User: The target is a bacterial GST N-terminal domain-containing protein.

Target sequence: MLELYANAGCPYCQKVLKKLSELQIDFIWRSHDFMAGEKSWGFKIGGKTQVPLLLDQQKGVVMYESDSILEYLDEKYS

Starting antibody Fv, numbered sequentially along each chain: VH: EVQLVESGGGLVQPGGSLRLSCAASGYSIIYDYINWVRQAPGKGLEWVGRIEPASGSTQYSGKFKGRFTISADTSKNTAYLQMNSLRAEDTAVYYCARGDSLGGKEGDVWGQGTLVTVSS VL: DIQMTQSPSSLSASVGDRVTITCRSSQSLKGEFGRIRLEWYQQKPGKAPKLLIYKASSLESGVPSRFSGSGSGTDFTLTISSLQPEDFATYYCFQNRETPYTFGQGTKVEIK

Predicted structure:
């Protein structure tokens, strides 16, 4: 199961959400807590306070950057 | 219907400045990139640079050495190409093109182009 | 910077011919996850370019199936399986693997 650490108001997160929908991938939306800073689970997992963050535990992938995430999803899950 | 329309081209003397506009309709520019591409008369296509309007992030061909600046006004759904210190070699038709992030395409929609002539 | 070299620079052909245009990049156009970052554009005189092929081999919506793209790494081909009157144009390859993005010099396809 893919997990996306994200915020609904972030255009980069919205692009990733649109891609996941196009590919019909079920995933876990992990709401990012901007107030938690380095205490957030996104930071503990990825090392930055940045969204979107994609976690693919089955493939052992943790990645930032919406363009990279979009390419990854297209090439590995299409 | 998704459209891009360039404007602001014209005749300018060497050393002059000109600002081109790329007005988008039918979609919001915050979701994609805008590329600027030019074509000198009888010559091939040349990438000038791009902007990601959501962040304001830009990339340029080094050929222009800071003479050109790309910007965007998301409230007007418009990208701009500011050209300074113009030279005769900058005479070209200037196009804007949408870079579709979802498909990984750099020019799925193009404007009609606007002509810039740099002549003494 | 990635240089893009097209061959031939021009060609003459008849309607119905199979036309092949090649493009060579100075570096691999393969992205981090395997996406081939190569596009083909068609341009007719006085008109804006039109996207034909993206990701080396994916056909853009509305483009006739007689157009196809192939290749990987550094060597790429655009093929028109049966040339039509509307296909006489200049064709460009384009890389979006890394900035500055670059076009090939173009291949003009002319009527014989």
């Amino acid at each position: 199961m893919l997990e996306l650490y994200a915020n609904a108001g972030c255009p980069y997160c919205q692009k990733v959400l649109k891609k996941l929908s196009e590919l019909q991938i079920d995933f876990i939306w992990r709401s990012h807590d901007f107030m938690a800073g380095e205490k957030s689970w996104g930071f503990k997992i990825g090392g930055k306070t940045q969204v979107p963050l994609l976690l693919d535990q089955q493939k052992g992938v943790v990645m930032y950057e919406s363009d990279s995430i979009l390419e990854y999803l297209d090439e590995k899950y299409s | 219907e998704v459209q891009l329309v360039e404007s602001g081209g014209g005749l300018v003397q060497p050393g002059g400045s000109l600002r081109l506009s790329c007005a988008a309709s039918g979609y919001s520019i915050i979701y994609d990139y805008i590329n600027w591409v030019r074509q000198a008369p009888g010559k091939g296509l040349e990438w000038v640079g791009r902007i990601e309007p959501a962040s304001g992030s830009t990339q340029y061909s080094g050929k222009f050495k800071g003479r050109f600046t790309i910007s965007a006004d998301t409230s007007k759904n418009t990208a701009y190409l500011q050209m300074n210190s113009l030279r005769a070699e900058d005479t070209a038709v200037y196009y804007c093109a949408r870079g579709d992030s979802l498909g990984g395409k750099e020019g799925d929609v193009w404007g009609q182009g606007t002509l810039v002539t740099v002549s003494s | 910077d990635i240089q893009m070299t097209q061959s031939p620079s021009s060609l003459s052909a008849s309607v119905g011919d199979r036309v092949t245009i090649t493009c060579r990049s100075s570096q691999s156009l393969k992205g981090e996850f395997g996406r081939i970052r190569l596009e083909w554009y068609q341009q007719k005189p006085g008109k804006a370019p039109k996207l034909l092929i993206y990701k080396a081999s994916s056909l853009e919506s509305g483009v006739p199936s007689r157009f196809s793209g192939s290749g990987s790494g550094t060597d790429f081909t655009l093929t028109i399986s049966s040339l039509q009157p509307e296909d006489f144009a200049t064709y460009y390859c384009f890389q979006n693997r890394e900035t500055p993005y670059t076009f090939g010099q173009g291949t003009k396809v002319e009527i014989k």

All structures and outcomes here are computed predictions, untested by experiment.

Does the VL F33Y candidate gain or lose affinity?

Expert: Neither; predicted affinity is conserved, and the starting design remains the baseline. Like phenylalanine, tyrosine rests against target M63, E71 and Y72 and makes a backbone hydrogen bond to E71, though it loses contact with S68. The added hydroxyl brings no evident benefit.

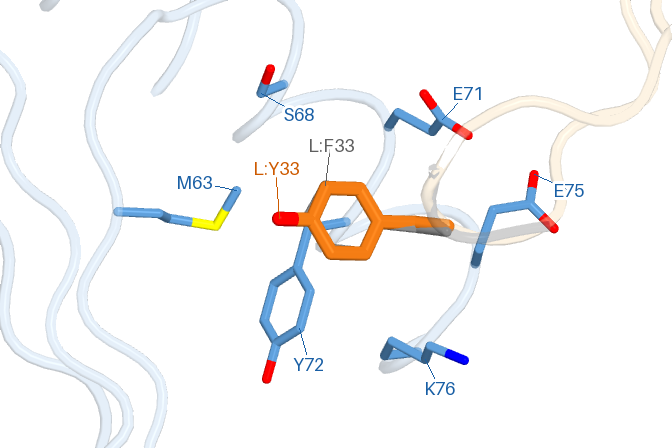
VL F33Y near target M63, E71 and Y72, with the old side chain gray, the new one orange and target residues blue. Each close-up shows one of several predicted models, with close polar atoms joined by dashes; the text counts only contacts that most of the models share.

User: How does VH L102W affect recognition of the target?

Expert: Predicted recognition suffers badly. This CDR-H3 leucine nestles among target K15, K18, K19 and L70, where the lysines' hydrocarbon stems suit an aliphatic partner. Tryptophan yields no reliable binding pose, perhaps because its double ring is too bulky.

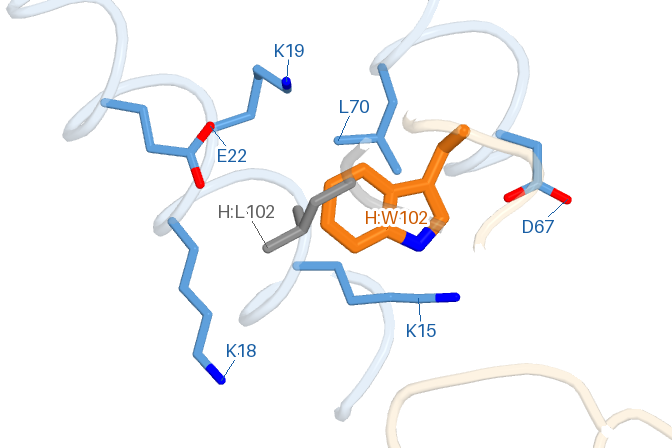
VH L102W overlaid on the baseline pose, near target K15, K18, K19 and L70.

User: Does VH E52W/VL R37N weaken or strengthen the binder's grip?

Expert: It greatly weakens the modelled grip, leaving no convincing placement. In the baseline, VH E52 hydrogen-bonds to target Y12, and VL R37 forms a salt bridge with target E71. Both side chains are replaced together, so their shares of the damage are unknown.

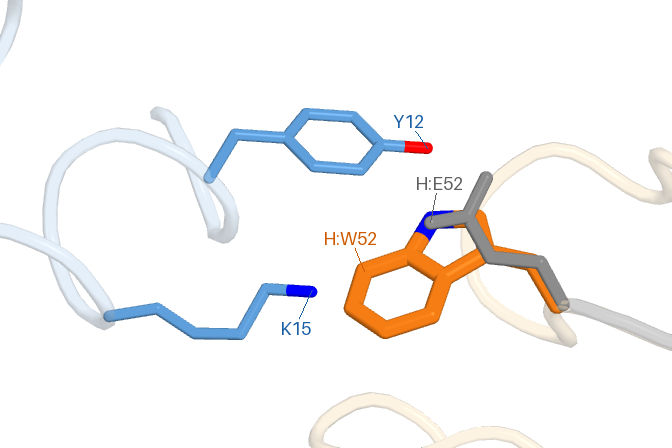
VH E52W overlaid on the baseline pose, near target Y12 and K15.

User: Does VL F33M make the association less stable?

Expert: Yes, it is predicted to be far less stable, and the pose becomes uncertain. Methionine is hydrophobic but flexible, and probably substitutes poorly for the flat ring that CDR-L1 lays against target M63, S68, E71 and Y72.

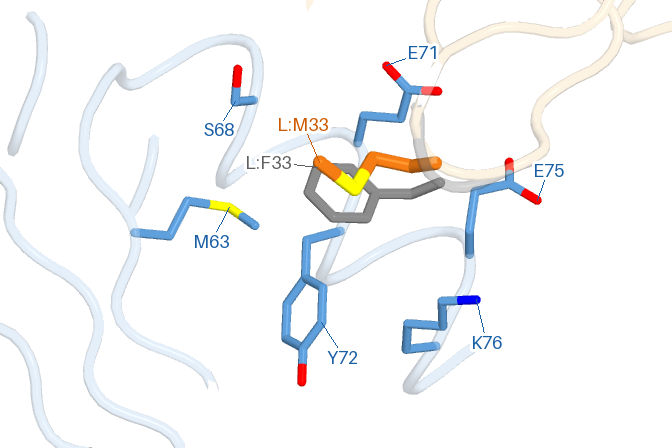
VL F33M beside target M63, S68, E71 and Y72.

User: Is VH A54Y affinity-enhancing, affinity-reducing or affinity-neutral?

Expert: Affinity-enhancing in the prediction, so it becomes the baseline. Alanine in CDR-H2 only grazes target Y12, whereas tyrosine lies against both P11 and Y12. Aromatic rings pair well with proline and with each other, which plausibly explains the gain. VH Y31 also acquires a backbone hydrogen bond to target K15.

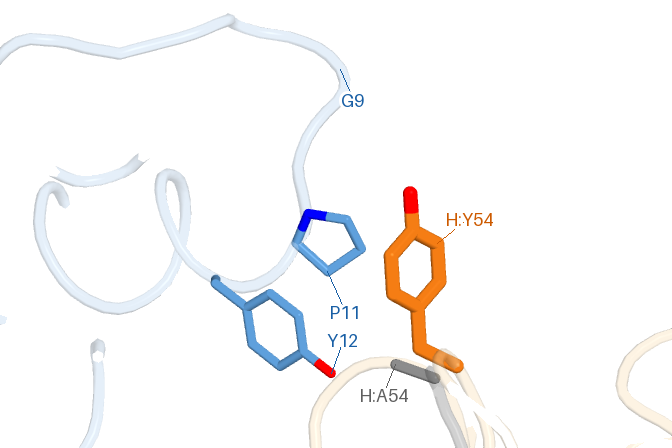
VH A54Y beside target G9, P11 and Y12.

User: Does VL F33R gain or lose affinity against that baseline?

Expert: It loses a great deal of predicted affinity and has no dependable pose. Target E71 and E75, both touched by the phenylalanine, might seem to invite a positive charge. However, the patch includes M63 and Y72, and appears to need ring packing more than charge pairing.

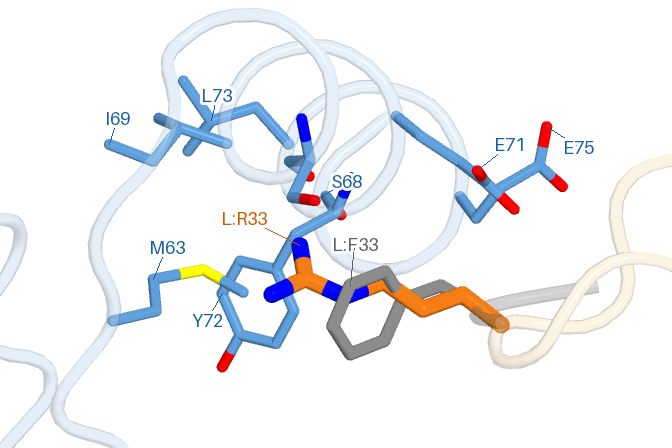
VL F33R overlaid on the baseline pose, near target M63, E71, Y72 and E75.

User: What does VL F33I do to recognition?

Expert: Computed recognition suffers severely, again without a trustworthy pose. Isoleucine is shorter and branched, and probably cannot cover target M63 and Y72 as phenylalanine does. Hydrophobicity alone seems insufficient, since only aromatic tyrosine has matched the original residue.

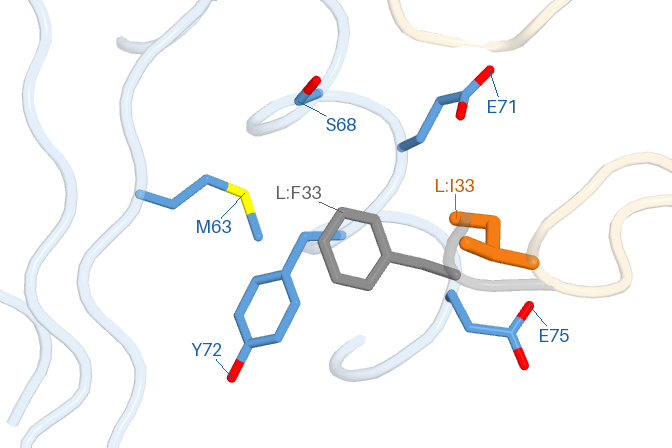
VL F33I beside target M63, S68, E71 and Y72.

User: Does VH G99E loosen or tighten the grip?

Expert: It tightens the predicted grip and is carried forward. Neither residue at this CDR-H3 position makes lasting contact with the target, but VL K55 in CDR-L2 gains a salt bridge to target D74. Replacing flexible glycine may steady the loop, though the contacts do not establish a cause.

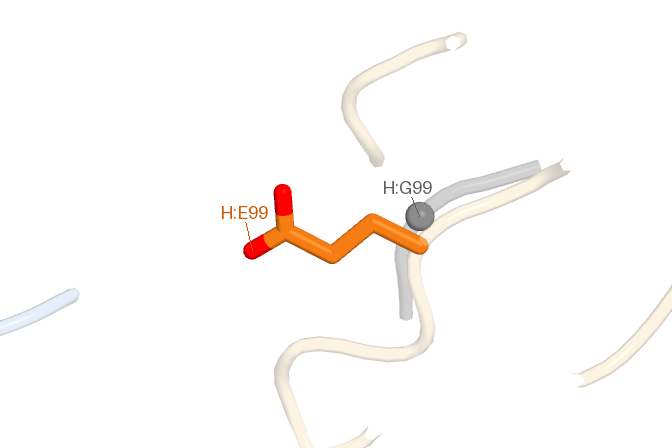
VH G99E, with no target residue close enough to draw.

User: Does VH Y54L/VL F33M destabilise the association?

Expert: Yes, modelled stability falls, so the baseline stands. VH L54 still touches target P11 and Y12, while VL M33 keeps much of the ring's patch but loses target E75 and K76. VH Y33 gains a hydrogen bond to target D67, but VH L102 loses contact with target K15, and VL R35 loses its backbone bond to target E71. Methionine's earlier showing makes it a suspect, although the two mutations are not separated here.

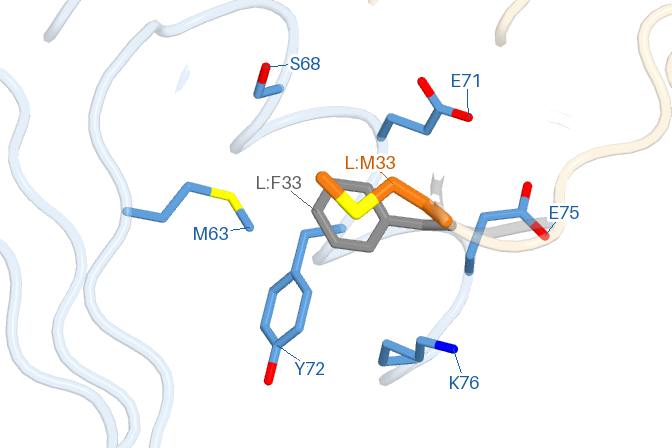
VL F33M beside target M63, Y72, E75 and K76.

User: How would you categorise the effect of VH E52D on affinity?

Expert: It is predicted to enhance affinity, and joins the baseline. Glutamate in CDR-H2 sits close to target D67, another negative charge. The shorter aspartate avoids that encounter while keeping the packing and hydrogen bond with target Y12, probably easing repulsion without sacrificing a useful contact. VH I30 also comes to rest on target P11, while the bridge from VL K55 to target D74 disappears.

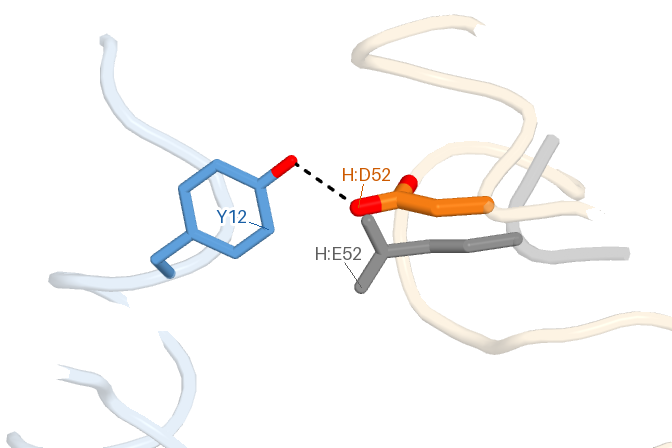
VH E52D beside target Y12.

User: Is affinity gained or lost with VL R35S/R37S?

Expert: Predicted affinity drops sharply. VL S35 retains the packing and backbone bond but gives up salt bridges to target D74 and E75. VL S37 loses the bridge to target E71 and finds no steady partner. VL K55 pairs with target D74 again, but apparently cannot replace two CDR-L1 arginines along this acidic helix.

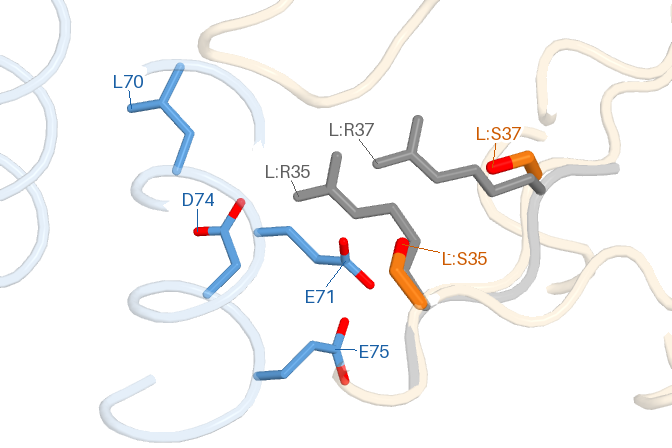
VL R35S/R37S beside target E71, D74 and E75.

User: How does recognition respond to VL G31S?

Expert: It looks essentially the same in the prediction, so glycine stays. Serine turns a glancing CDR-L1 contact with target E71 into a hydrogen bond. That bond may do little more than replace those the two groups would make with water.

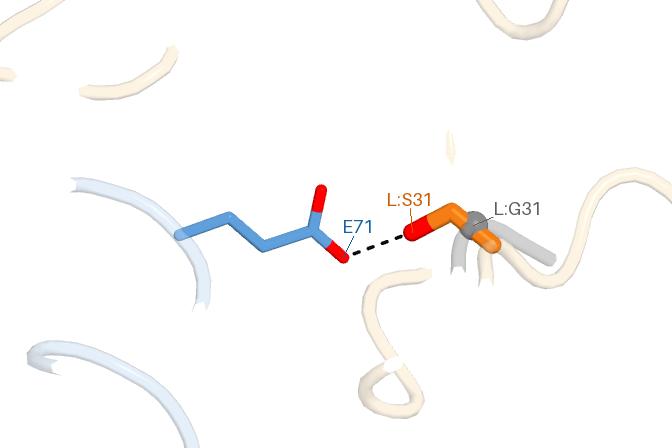
VL G31S beside target E71.

User: Is the grip weaker or stronger with VL R35N?

Expert: The computed grip is weaker. Asparagine hydrogen-bonds to target E71 and still touches E75, but cannot form arginine's salt bridges to D74 and E75. Target E71 also loses its bridge with VL R37 and its backbone bond from VL F33. VL K55 regains target D74, yet a neutral amide seems a poor match for so much negative charge.

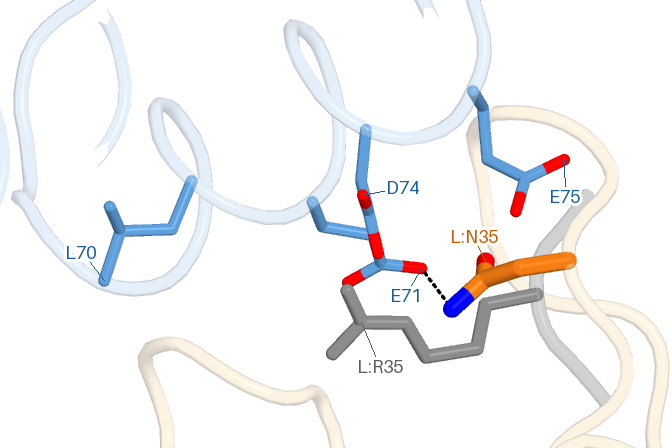
VL R35N beside target E71, D74 and E75.

User: Does VH L102I/E106T make the association less stable?

Expert: No, it is predicted to become more stable, and this candidate is the new baseline. VH I102 keeps leucine's contacts with target K18 and K19, including the backbone bond to K19, and recovers the K15 and L70 packing seen at the start. VH 106 has no steady target contact before or after. VH Y33 regains its hydrogen bond to target D67, and VL K55 its bridge to target D74. A snugger CDR-H3 fit is plausible, but neither mutation can be credited alone.

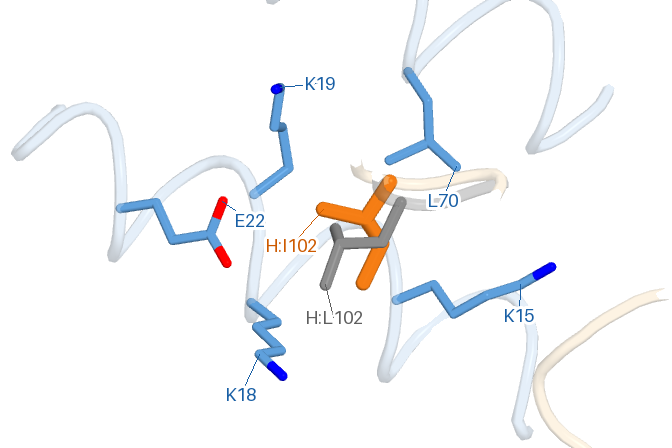
VH L102I beside target K15, K18, K19 and L70.

User: Is VH S101W enhancing, reducing or neutral for affinity?

Expert: Strongly affinity-reducing, as modelled. Serine in CDR-H3 hydrogen-bonds to target K15. Tryptophan instead leans on target D67 and bonds to its side chain and backbone, while VL F33 and R35 lose their backbone bonds to target E71. Despite its new contacts, the large ring may shift how the antibody sits.

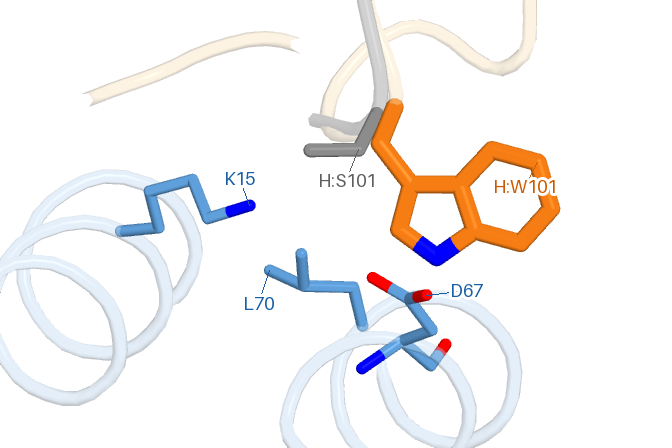
VH S101W beside target K15, D67 and L70.

User: Does VL E32K gain or lose affinity?

Expert: Neither; expected affinity is about the same, and glutamate stays. It only brushes target S68 and E71, and lysine only brushes E71, so reversing this CDR-L1 charge creates no salt bridge. VL F33 and R35 lose their backbone bonds to target E71 here too, suggesting that this loss alone does not explain the VH S101W result.

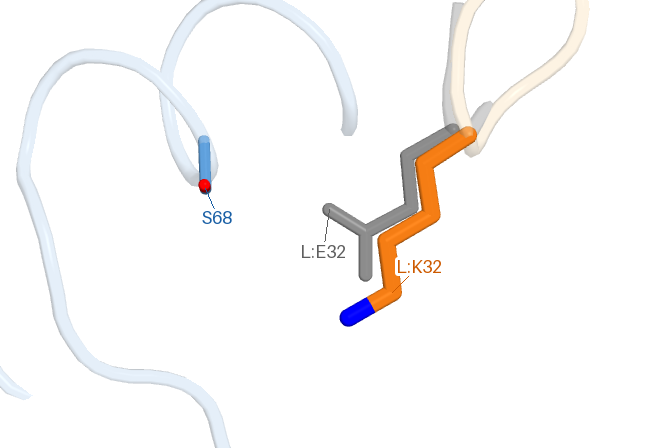
VL E32K beside target S68.

User: What is the effect of VH D52M/Y54L on recognition?

Expert: Predicted recognition suffers greatly, and no credible pose emerges. Methionine lacks the carboxylate that bonds to target Y12, and leucine removes the ring lying against target P11 and Y12. Leucine reaches both in an earlier candidate, which casts suspicion on VH D52M, but the combination could be responsible.

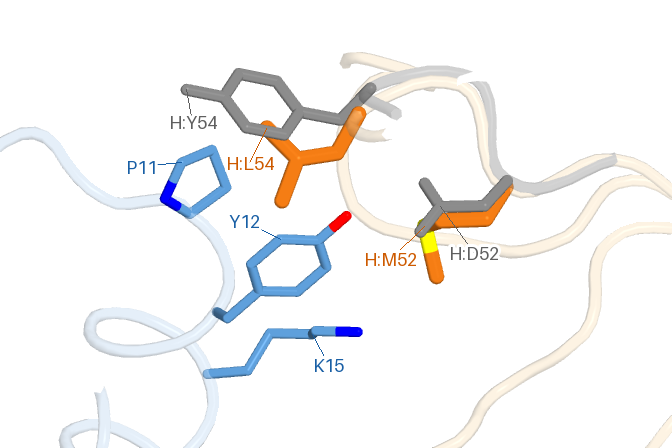
VH D52M/Y54L overlaid on the baseline pose, near target P11, Y12 and K15.

User: Does VL R35K weaken or strengthen the grip?

Expert: It weakens the predicted grip and is not kept. Lysine touches target D74 and E75 but forms neither salt bridge and loses arginine's contacts with E71. VL F33 also loses its backbone bond to target E71. Charge alone seems inadequate, perhaps because arginine's longer reach and broad guanidinium group let it engage two carboxylates at once.

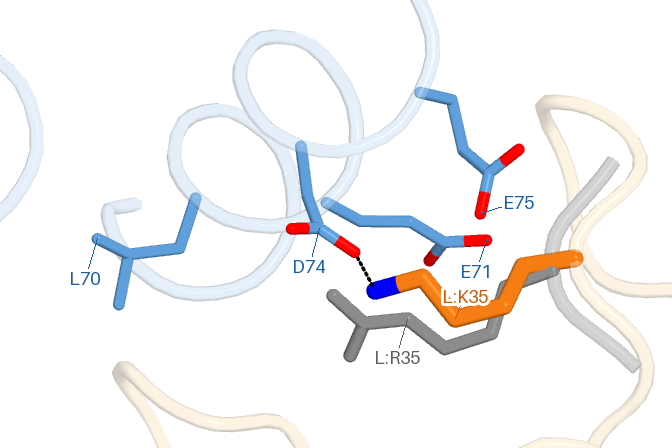
VL R35K beside target E71, D74 and E75.

User: Which design is best overall?

Expert: The one carrying VH E52D/A54Y/G99E/L102I/E106T, with VL unchanged. It is predicted to bind far better than the starting design, and its interface is modelled with confidence.

Final sequence: VH: EVQLVESGGGLVQPGGSLRLSCAASGYSIIYDYINWVRQAPGKGLEWVGRIDPYSGSTQYSGKFKGRFTISADTSKNTAYLQMNSLRAEDTAVYYCAREDSIGGKTGDVWGQGTLVTVSS VL: DIQMTQSPSSLSASVGDRVTITCRSSQSLKGEFGRIRLEWYQQKPGKAPKLLIYKASSLESGVPSRFSGSGSGTDFTLTISSLQPEDFATYYCFQNRETPYTFGQGTKVEIK

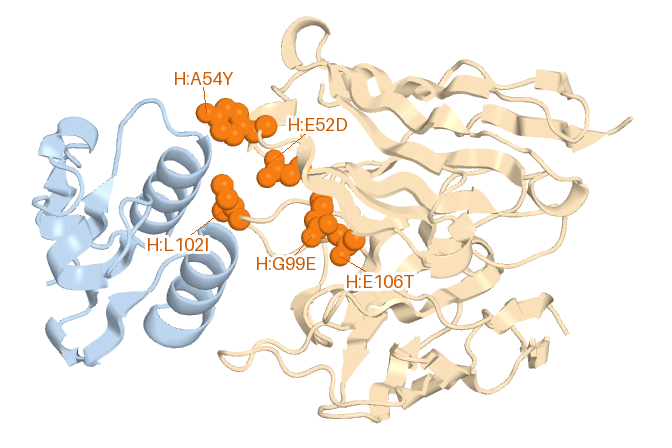
The whole final complex, with the target pale blue, the binder pale orange and side chains that differ from the start as orange spheres.

User: What does this target want from a binder?

Expert: Along the target's acidic helix, the predictions favor arginines at VL 35 and 37 to pair with target E71, D74 and E75, and phenylalanine or tyrosine at VL 33 to cover target M63 and Y72. The VL K55 salt bridge appears in both better and worse candidates, so it is a poor guide alone.

Around target P11 and Y12, they favor tyrosine at VH 54 and a short hydrogen-bonding aspartate at VH 52 that stays clear of target D67. CDR-H1 adds support, with VH I30 on target P11, VH Y31 on target Q14 and K15, and VH Y33 on target D67. Against the lysine-rich helix, they favor small, polar serine at VH 101 and a medium aliphatic side chain at VH 102, with isoleucine tested only alongside VH T106. VH E99 helps without steady target contact.

The predictions argue against non-aromatic residues at VL 33, tryptophan at VH 101 or 102, and replacing VL R35, even with lysine. Large hydrophobic residues at VH 52 also look risky, though they appear only in paired mutations.